# Substitutions in an antibody Fv modelled against an ABM domain-containing protein

The target was an ABM domain-containing protein from Actinomycetota.

Target sequence: MAELQVIARHTIAEGKENETLALYPMLAEASRAEPGNVAFEVYQQVGDPRRVMIYERYASRDAFDAHRETPHFKELVLGQIVPRLADRVVESFDVAD

Starting Fv, numbered sequentially along each chain: VH: QVQLVQSGAEVKKPGASVKVSCKAFGYRSTDLYIHWVRQAPGQGLEWVGWIRLESGKTNYAQKFQGRVTMTRDTSISTAYMELSRLRSDDTAVYYCARSWADRGRLGIWGQGTMVTVSS VL: DIQMTQSPSSVSASVGDRVTIACRASESLGLHLNWYQQRPGKAPQLLIYAEDNLKSGVPSRFSGSGSGTDFTLTINSLQPEDFATYYCQQGYSGTLTFGGGTKLEIK

Here is the predicted structure of the unmutated complex.
């Protein structure tokens, strides 16, 4: 099975920056603990505190599907981060070894 | 520019089924939820359910369990809603709308599809 | 399911007026409350998300406020194009629900 690369781009809603940014470290820690996670790296755009990119790598598409069923994904991503976003783009790419 | 375009109006008899399509254009995300919301003439908005385009997973409002089926064809970025055993109170405009999650807000809406059920 | 109670069901007002629409949820939503505008014959359009954030392109005369279970949409200096029906919607639970709508009629 090919590894999966995921790029998630977030634009945080105006006025929601501090409360939203505080959630990403918790999400990253929990996501890296998943058996199928290879990488979970959160970046903030230089000069724009509202723009965040998440670089994710999973052992397979099944591992990414499992990530989206975790309690931390549902609680942090769906319950807290996404409601505070002005924009969200998620792209996935199969990666050859 | 994200856009949702729905299939044309349908006229059906009681007991028949209808299948409405919703095609997504201009999006970069591979993980979209398509919600279906209906509105009977002169009435408010009623959520029917959602389908996740990537996986085909669905969730239906309890009222529609057993009568609604949502499917998709990822090769053409299209979601479908089929409602069976139609009755006159199913006459409504059926909207598709996009969200980033199984909940939250509906940021982009299709133009609506009028389904008329008459005996 | 979370019940959404919207009031008033209709209101008539003049251009330039300030109009307030209320929405109450049967349980706390945090900031997961959204507002939609639906003009006659058109699909609903997102107006306000996360209780007080305007969607891009929405005029500043619209504002949202509230917390927990009680939320308000305010239109300052009503314009003729604001004739529409307005819906609140909770996005907190996995089963989305809408308020019953408020029809705004321009005198």
């Amino acid at each position: 099975m090919a590894e999966l690369q995921v790029i998630a781009r977030h634009t945080i809603a105006e006025g929601k920056e501090n409360e939203t940014l505080a959630l990403y470290p918790m999400l990253a820690e929990a996501s890296r603990a998943e058996p199928g996670n290879v990488a979970f790296e959160v970046y903030q755009q230089v000069g724009d505190p509202r723009r965040v990119m998440i670089y994710e790598r999973y052992a397979s598409r099944d591992a990414f599907d499992a990530h989206r069923e975790t309690p931390h994904f549902k609680e942090l991503v769906l319950g807290q981060i996404v409601p505070r976003l002005a924009d969200r783009v998620v792209e996935s790419f199969d990666v050859a070894d | 520019q994200v856009q949702l375009v729905q299939s044309g109006a349908e006229v059906k008899k009681p007991g028949a089924s209808v299948k409405v399509s919703c095609k997504a254009f201009g999006y970069r995300s591979t993980d979209l939820y398509i919600h279906w919301v209906r509105q009977a003439p002169g009435q408010g908005l009623e959520w029917v359910g959602w389908i996740r385009l990537e996986s085909g997973k669905t969730n239906y409002a309890q009222k529609f369990q057993g009568r609604v089926t949502m499917t998709r064809d990822t090769s053409i970025s299209t979601a479908y809603m089929e409602l069976s055993r139609l009755r006159s109170d199913d006459t409504a405009v059926y909207y598709c709308a996009r969200s980033w999650a199984d909940r939250g807000r509906l940021g982009i809406w299709g133009q609506g599809t009028m389904v008329t059920v008459s005996s | 399911d979370i019940q959404m109670t919207q009031s008033p069901s209709s209101v008539s007002a003049s251009v330039g007026d300030r109009v307030t629409i209320a929405c109450r949820a049967s349980e706390s939503l945090g900031l997961h409350l959204n507002w939609y505008q639906q003009r006659p014959g058109k699909a609903p359009q997102l107006l306000i998300y996360a209780e007080d954030n305007l969607k891009s392109g929405v005029p500043s005369r619209f504002s949202g406020s509230g917390s927990g279970t009680d939320f308000t949409l305010t239109i300052n200096s009503l314009q003729p194009e604001d004739f529409a029906t307005y819906y609140c919607q909770q996005g907190y639970s996995g089963t989305l629900t809408f308020g019953g709508g408020t029809k705004l009629e321009i005198k």

All structures and binding outcomes were predicted in silico, and none was measured.

## Heavy-chain p.Asp31Lys

Heavy-chain Asp31, in CDR-H1, formed a salt bridge with target Arg68. With p.Asp31Lys, predicted affinity fell sharply below that of the starting design, which remained the current lead. The mutant could not be placed reliably, probably because charge reversal turned attraction to Arg68 into repulsion.

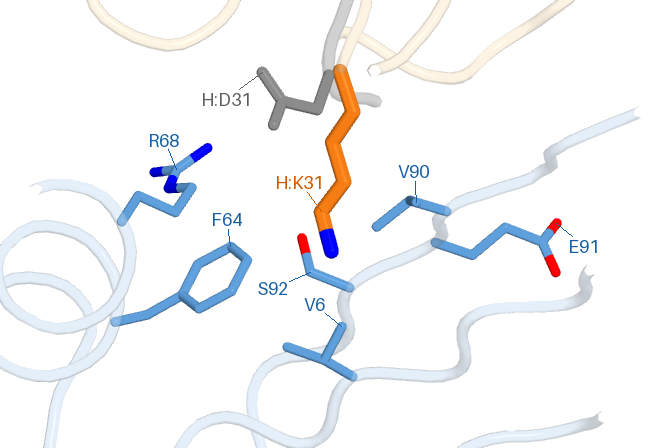
Heavy-chain p.Asp31Lys near target Arg68 and Val90, with the old side chain gray, the new one orange and target residues blue. These views use one predicted model apiece and draw its polar contacts as dashes; the text counts only contacts that most of the models share.

## Light-chain p.Tyr49Val

Light-chain Tyr49, a framework residue, rested against target Ala13 and Ala86. Adding p.Tyr49Val was predicted to make binding much weaker. No dependable pose emerged; valine was presumably too short to cover these small side chains as the ring had.

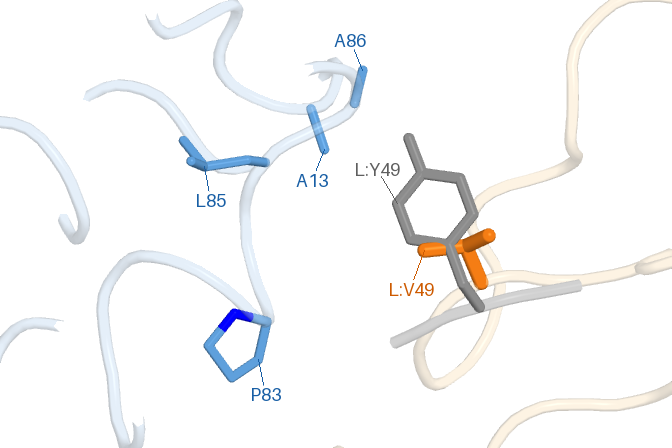
Light-chain p.Tyr49Val near target Ala13 and Ala86.

## Heavy-chain p.Trp100Lys

Heavy-chain Trp100, in CDR-H3, lay against target Val82, Leu85, Asp87 and Arg88 and hydrogen-bonded with Arg88. The predicted change in binding for p.Trp100Lys was a large decrease. The new contacts were uncertain, but a positive charge may have suited neither the hydrophobic residues nor Arg88.

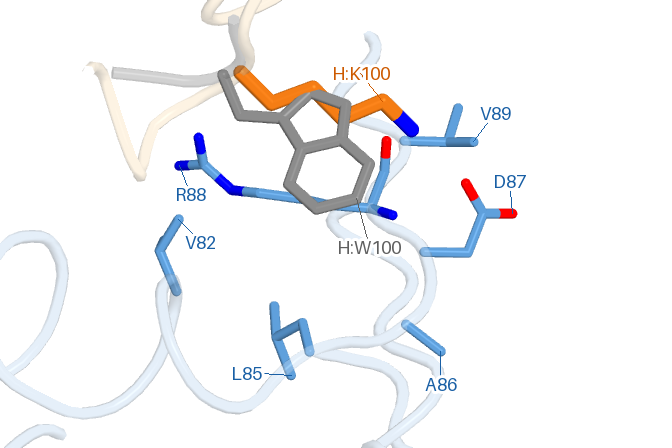
Heavy-chain p.Trp100Lys near target Val82, Leu85, Asp87 and Arg88.

## Heavy-chain p.Arg103Gly

Heavy-chain Arg103, in CDR-H3, only grazed target Leu78. Modelled binding with p.Arg103Gly held, and the current lead was kept. Glycine made no persistent contact, suggesting that the arginine had contributed little.

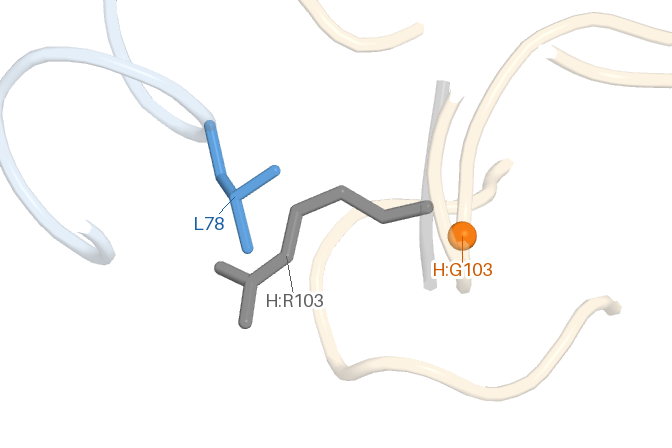
Heavy-chain p.Arg103Gly near target Leu78.

## Light-chain p.Tyr49Glu

Glutamate replaced light-chain Tyr49, the ring covering target Ala13 and Ala86. Computationally, this mutant bound far less favorably than the current lead. Its pose was unresolved. A carboxylate is a poor partner for alanine methyl groups, and together with valine this result suggested a need for a broad, largely nonpolar side chain.

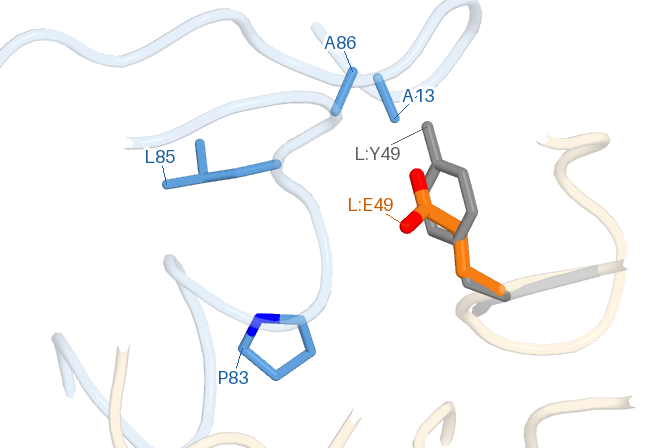
Light-chain p.Tyr49Glu near target Ala13 and Ala86.

## Heavy-chain p.Trp100Gly

This substitution removed the heavy-chain Trp100 ring from target Val82, Leu85, Asp87 and Arg88. The mutant was predicted to bind neither tighter nor looser than the current lead and was not retained.

Glycine only brushed Asp87 and Arg88, and the Fv shifted. Heavy-chain Asp31 exchanged its salt bridge with target Arg68 for packing and a hydrogen bond at target Val90, while heavy-chain Arg98 paired with target Asp87. Heavy-chain Ser29 and Glu54 lost their bonds to target Val90 and Arg61, respectively. The rearrangement may have compensated for the missing ring, implying that lysine's penalty involved more than lost packing.

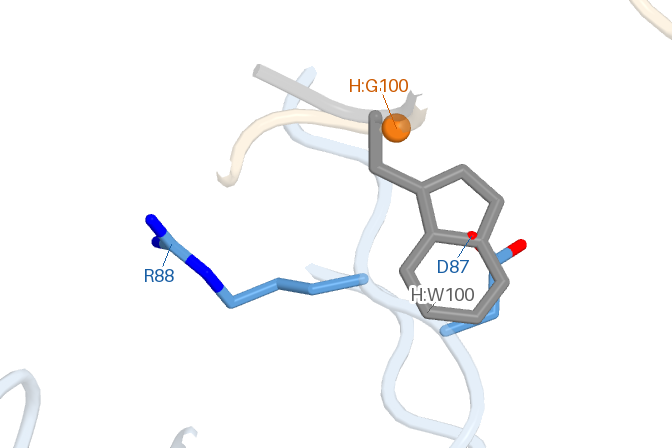
Heavy-chain p.Trp100Gly near target Asp87 and Arg88, with the earlier binder laid onto the new pose.

## Heavy-chain p.Arg105Gly

Heavy-chain Arg105, in CDR-H3, hydrogen-bonded to the backbone of target Leu85. With p.Arg105Gly, computed affinity dropped steeply. No reliable complex was obtained, plausibly because glycine had no side chain to supply that bond and also loosened the loop.

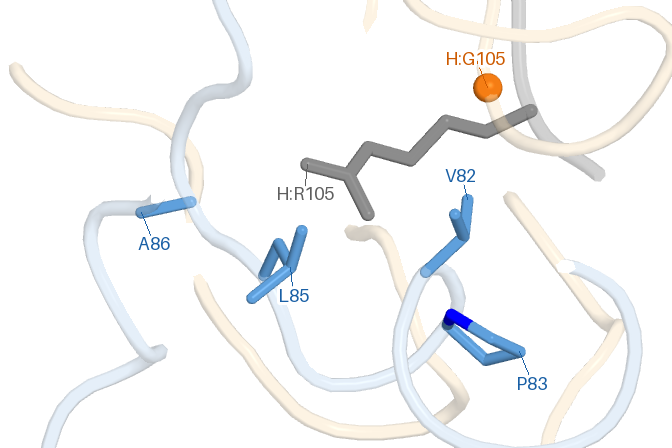
Heavy-chain p.Arg105Gly near target Val82, Pro83 and Leu85.

## Heavy-chain p.Arg52Pro, p.Trp100Tyr and p.Ala101Leu

Three heavy-chain residues changed together: Arg52 (CDR-H2), which touched the like-charged target Arg68; Trp100, which covered the patch around target Leu85; and Ala101 (CDR-H3), which met target Leu78. Adding these substitutions was predicted to weaken binding. The pose was uncertain. Proline may have distorted its loop, or leucine crowded the interface, but no single cause was isolated.

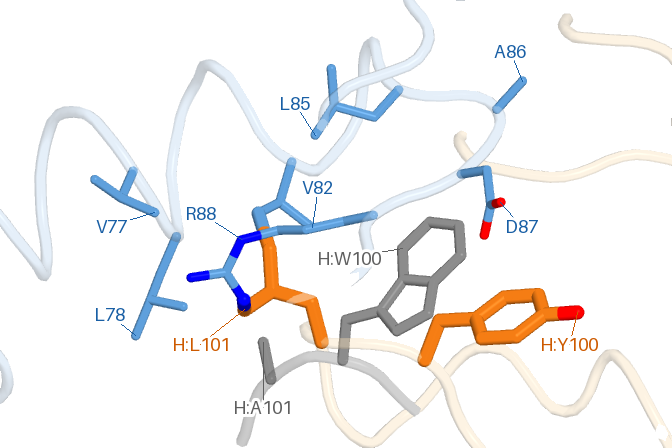
Heavy-chain p.Trp100Tyr and p.Ala101Leu near target Leu78, Val82, Leu85 and Arg88.

## Heavy-chain p.Lys57Arg

Heavy-chain Lys57, in CDR-H2, formed a salt bridge with target Glu69. The computed change in binding for p.Lys57Arg was negligible, and the current lead stood. Arginine kept the bridge but approached the positive target Lys74. Conserved charge probably explained the tolerance, although some other contacts lapsed, including that between heavy-chain Glu54 and target Arg61.

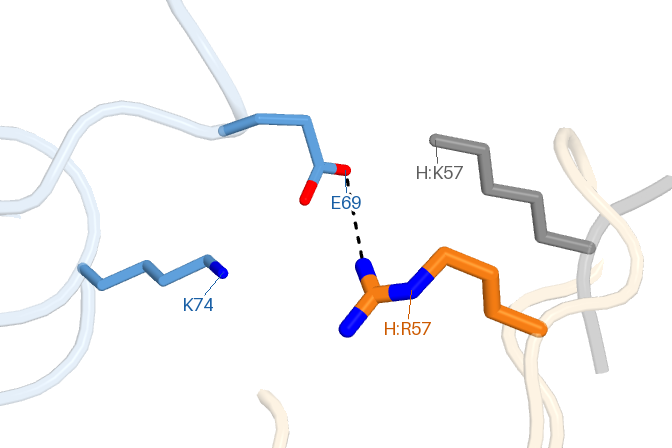
Heavy-chain p.Lys57Arg near target Glu69 and Lys74.

## Heavy-chain p.Glu54Arg

Heavy-chain Glu54, in CDR-H2, made salt bridges with target Arg61 and Arg68. Predicted binding with p.Glu54Arg worsened greatly. The mutant had no trustworthy pose, consistent with repulsion between the introduced arginine and this basic patch.

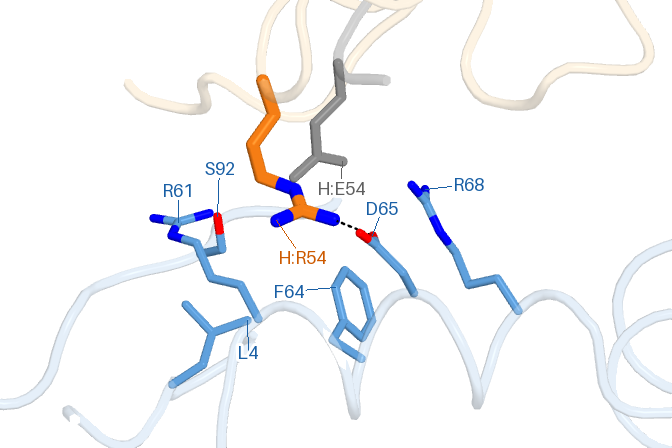
Heavy-chain p.Glu54Arg near target Arg61, Asp65 and Arg68.

## Heavy-chain p.Arg105Pro

Proline replaced heavy-chain Arg105, the hydrogen-bond partner of the target Leu85 backbone. In the model, this mutant bound much less favorably than the current lead. Its contacts could not be assigned. Proline stiffens a loop whereas glycine relaxes it, so their shared outcome pointed to loss of the arginine side chain.

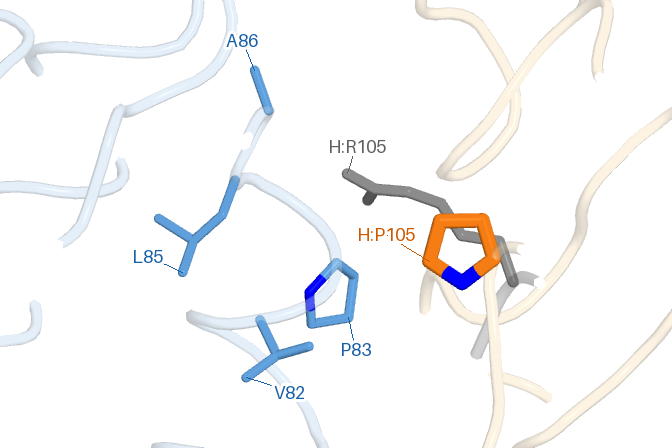
Heavy-chain p.Arg105Pro near target Val82, Pro83 and Leu85.

## Light-chain p.Thr95Pro

Light-chain Thr95, in CDR-L3, had no lasting contact with the target. The p.Thr95Pro substitution was predicted to make the Fv a much tighter binder, and this mutant became the current lead. Proline made no lasting contact either, so contacts did not explain the gain. Its restricted backbone may have favored a loop shape suited to binding.

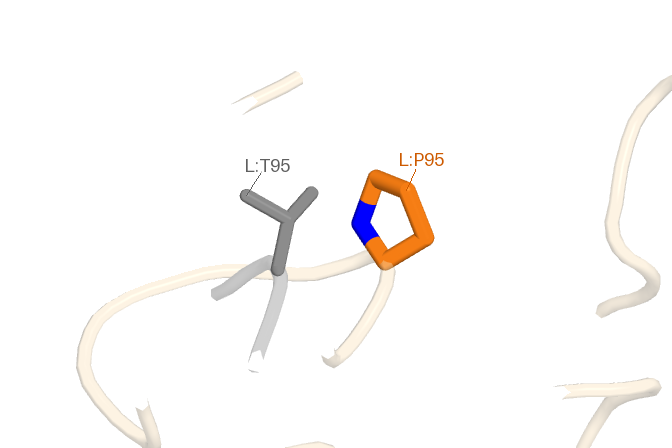
Light-chain p.Thr95Pro, with no target residue close enough to be drawn.

## Heavy-chain p.Arg28Tyr, p.Ser29Thr and p.Arg105Gln

In CDR-H1, heavy-chain Arg28 lay against target Val89 and paired with target Glu91, while heavy-chain Ser29 hydrogen-bonded to the target Val90 backbone. Heavy-chain Arg105 now bonded to the target backbone at Val82 and Leu85. With all three substitutions, predicted affinity fell sharply.

Tyrosine kept the Val89 packing without the salt bridge, threonine and glutamine only skimmed the former partners, and heavy-chain Ala101 left target Leu78. Lost polar bonds probably outweighed added light-chain packing, although the individual effects were not separable.

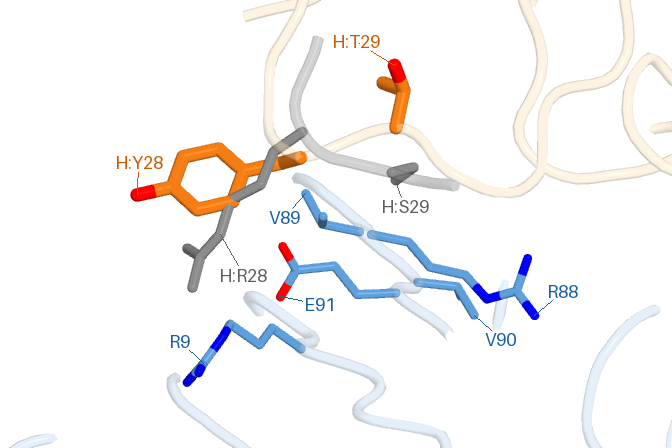
Heavy-chain p.Arg28Tyr and p.Ser29Thr near target Arg9, Val89, Val90 and Glu91.

## Heavy-chain p.Ala101Val

Heavy-chain Ala101 touched Leu78 on a target helix. Adding p.Ala101Val was predicted to tighten binding, and it joined light-chain p.Thr95Pro in the current lead. Valine kept the Leu78 contact, while heavy-chain Trp100 and light-chain Tyr49 gained packing against target Ala86. A modestly larger hydrophobic side chain probably fitted the leucine better and settled the surrounding interface.

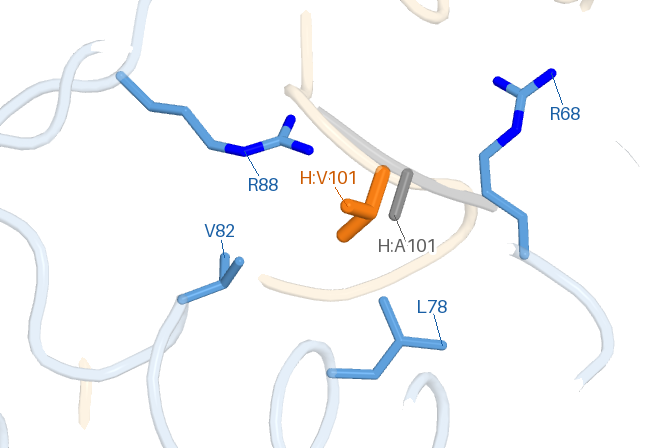
Heavy-chain p.Ala101Val near target Leu78 and Val82.

## Heavy-chain p.Tyr33Phe with light-chain p.Leu31Phe and p.Asp52Glu

Heavy-chain Tyr33 (CDR-H1) grazed target Arg68, light-chain Leu31 (CDR-L1) rested on target Pro83, and light-chain Asp52 (CDR-L2) formed a salt bridge with target Lys16. The predicted change in binding for these substitutions was an increase, and all three entered the current lead.

Heavy-chain Phe33 made no stable contact, light-chain Phe31 spanned target Pro83 and Arg84, and light-chain Glu52 added packing to the Lys16 bridge. Heavy-chain Trp100 and light-chain Asn53 lost hydrogen bonding to target Arg88 and Lys16, though only partly for Trp100. Broader coverage of the target loops may have driven the gain, but no substitution was tested alone.

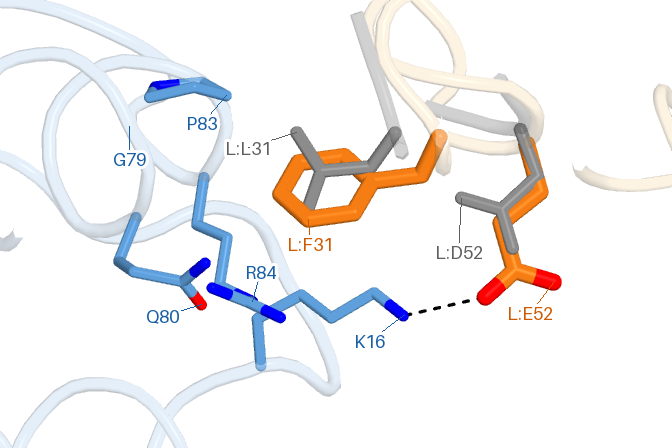
Light-chain p.Leu31Phe and p.Asp52Glu near target Lys16, Pro83 and Arg84.

## Heavy-chain p.Leu32Tyr

Heavy-chain Leu32, in CDR-H1, did not consistently touch the target. Modelled binding with p.Leu32Tyr worsened greatly. Tyrosine also stayed out of steady contact, and minor packing changes elsewhere did not explain the loss. The bulkier ring may have disturbed the loop that positioned heavy-chain Arg28 through Asp31.

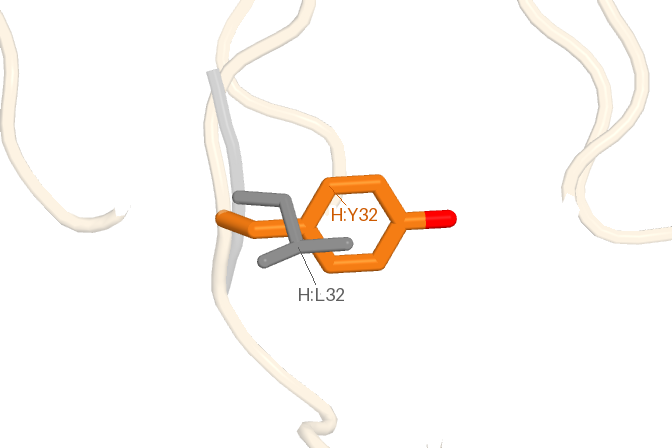
Heavy-chain p.Leu32Tyr, with no target residue close enough to be drawn.

## Light-chain p.Ala50Lys

Light-chain Ala50, in CDR-L2, sat against target Pro83. Computationally, the Fv carrying p.Ala50Lys bound far less favorably than the current lead. No convincing pose was found, probably because a long, charged side chain could not fit where a methyl group had.

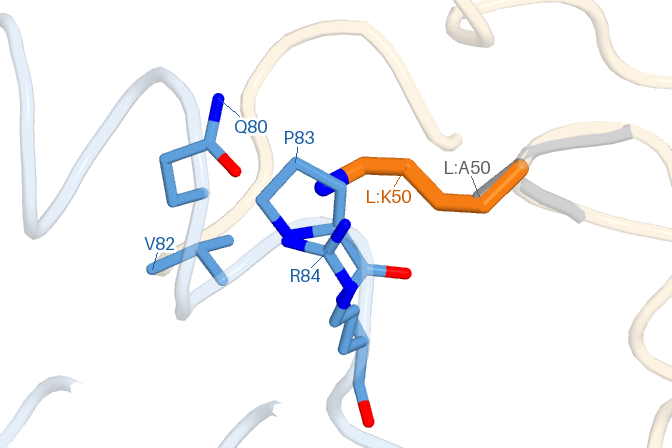
Light-chain p.Ala50Lys near target Pro83 and Arg84.

## Heavy-chain p.Arg105Leu with light-chain p.Phe31Tyr and p.Glu52Asp

Heavy-chain Arg105 hydrogen-bonded to the target backbone at Val82, Pro83 and Leu85. Light-chain Phe31 covered target Pro83 and Arg84, and light-chain Glu52 paired with target Lys16. Together, the substitutions were predicted to make the Fv a much looser binder. The pose was undetermined. Leucine's side chain cannot donate hydrogen bonds, an explanation consistent with the other Arg105 mutants, but the light-chain changes may also have contributed.

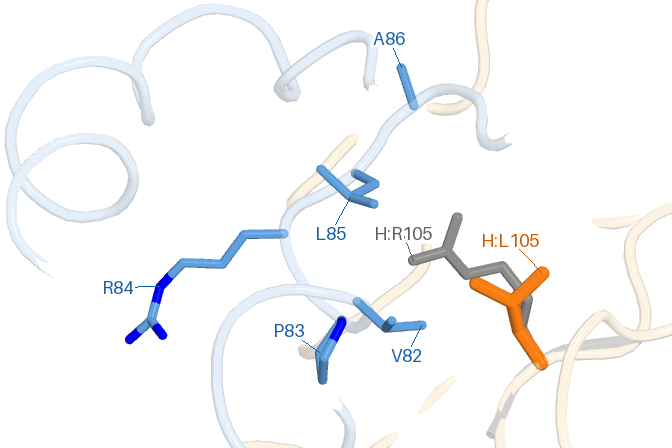
Heavy-chain p.Arg105Leu near target Val82, Pro83 and Leu85.

## The design combining the retained substitutions

The best design carried heavy-chain p.Tyr33Phe and p.Ala101Val with light-chain p.Leu31Phe, p.Asp52Glu and p.Thr95Pro. Its interface was modelled with confidence, and its predicted binding was far stronger than that of the starting Fv.

Final sequence: VH: QVQLVQSGAEVKKPGASVKVSCKAFGYRSTDLFIHWVRQAPGQGLEWVGWIRLESGKTNYAQKFQGRVTMTRDTSISTAYMELSRLRSDDTAVYYCARSWVDRGRLGIWGQGTMVTVSS VL: DIQMTQSPSSVSASVGDRVTIACRASESLGFHLNWYQQRPGKAPQLLIYAEENLKSGVPSRFSGSGSGTDFTLTINSLQPEDFATYYCQQGYSGPLTFGGGTKLEIK

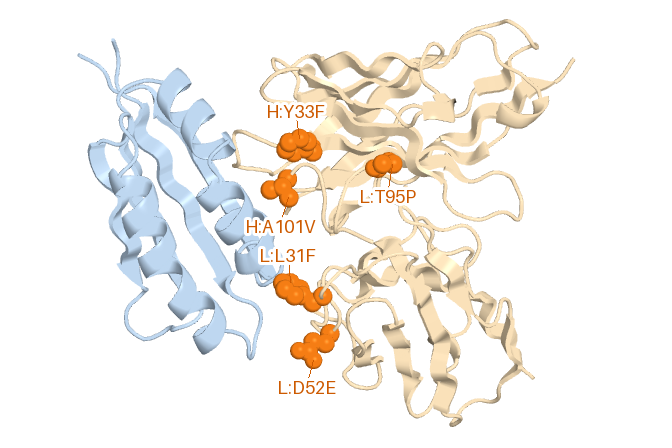
The final complex, with the target pale blue, the binder pale orange and side chains differing from the start as orange spheres.

The predictions favored charge complementarity: acidic heavy-chain Asp31 and Glu54 faced target Arg68, and reversing either charge was costly. The best design also paired light-chain Glu52 with target Lys16 and heavy-chain Arg28 with target Glu91, although neither position was varied alone. The target backbone was engaged by heavy-chain Ser29 and Thr30 at Val90, and by heavy-chain Arg105 around Leu85, where a long hydrogen-bond donor was consistently preferred.

For packing, the predictions favored aromatic light-chain Tyr49 over target Ala13 and Ala86, compact heavy-chain Val101 against target Leu78, and small light-chain Ala50 against target Pro83, alongside light-chain Phe31. Heavy-chain Trp100 packed widely but could give way to glycine with a shift in pose. Lysine there was disfavored, as were the charged replacements of light-chain Tyr49 and Ala50. Away from direct contacts, the predictions favored proline at light-chain position 95 and leucine over tyrosine at heavy-chain position 32.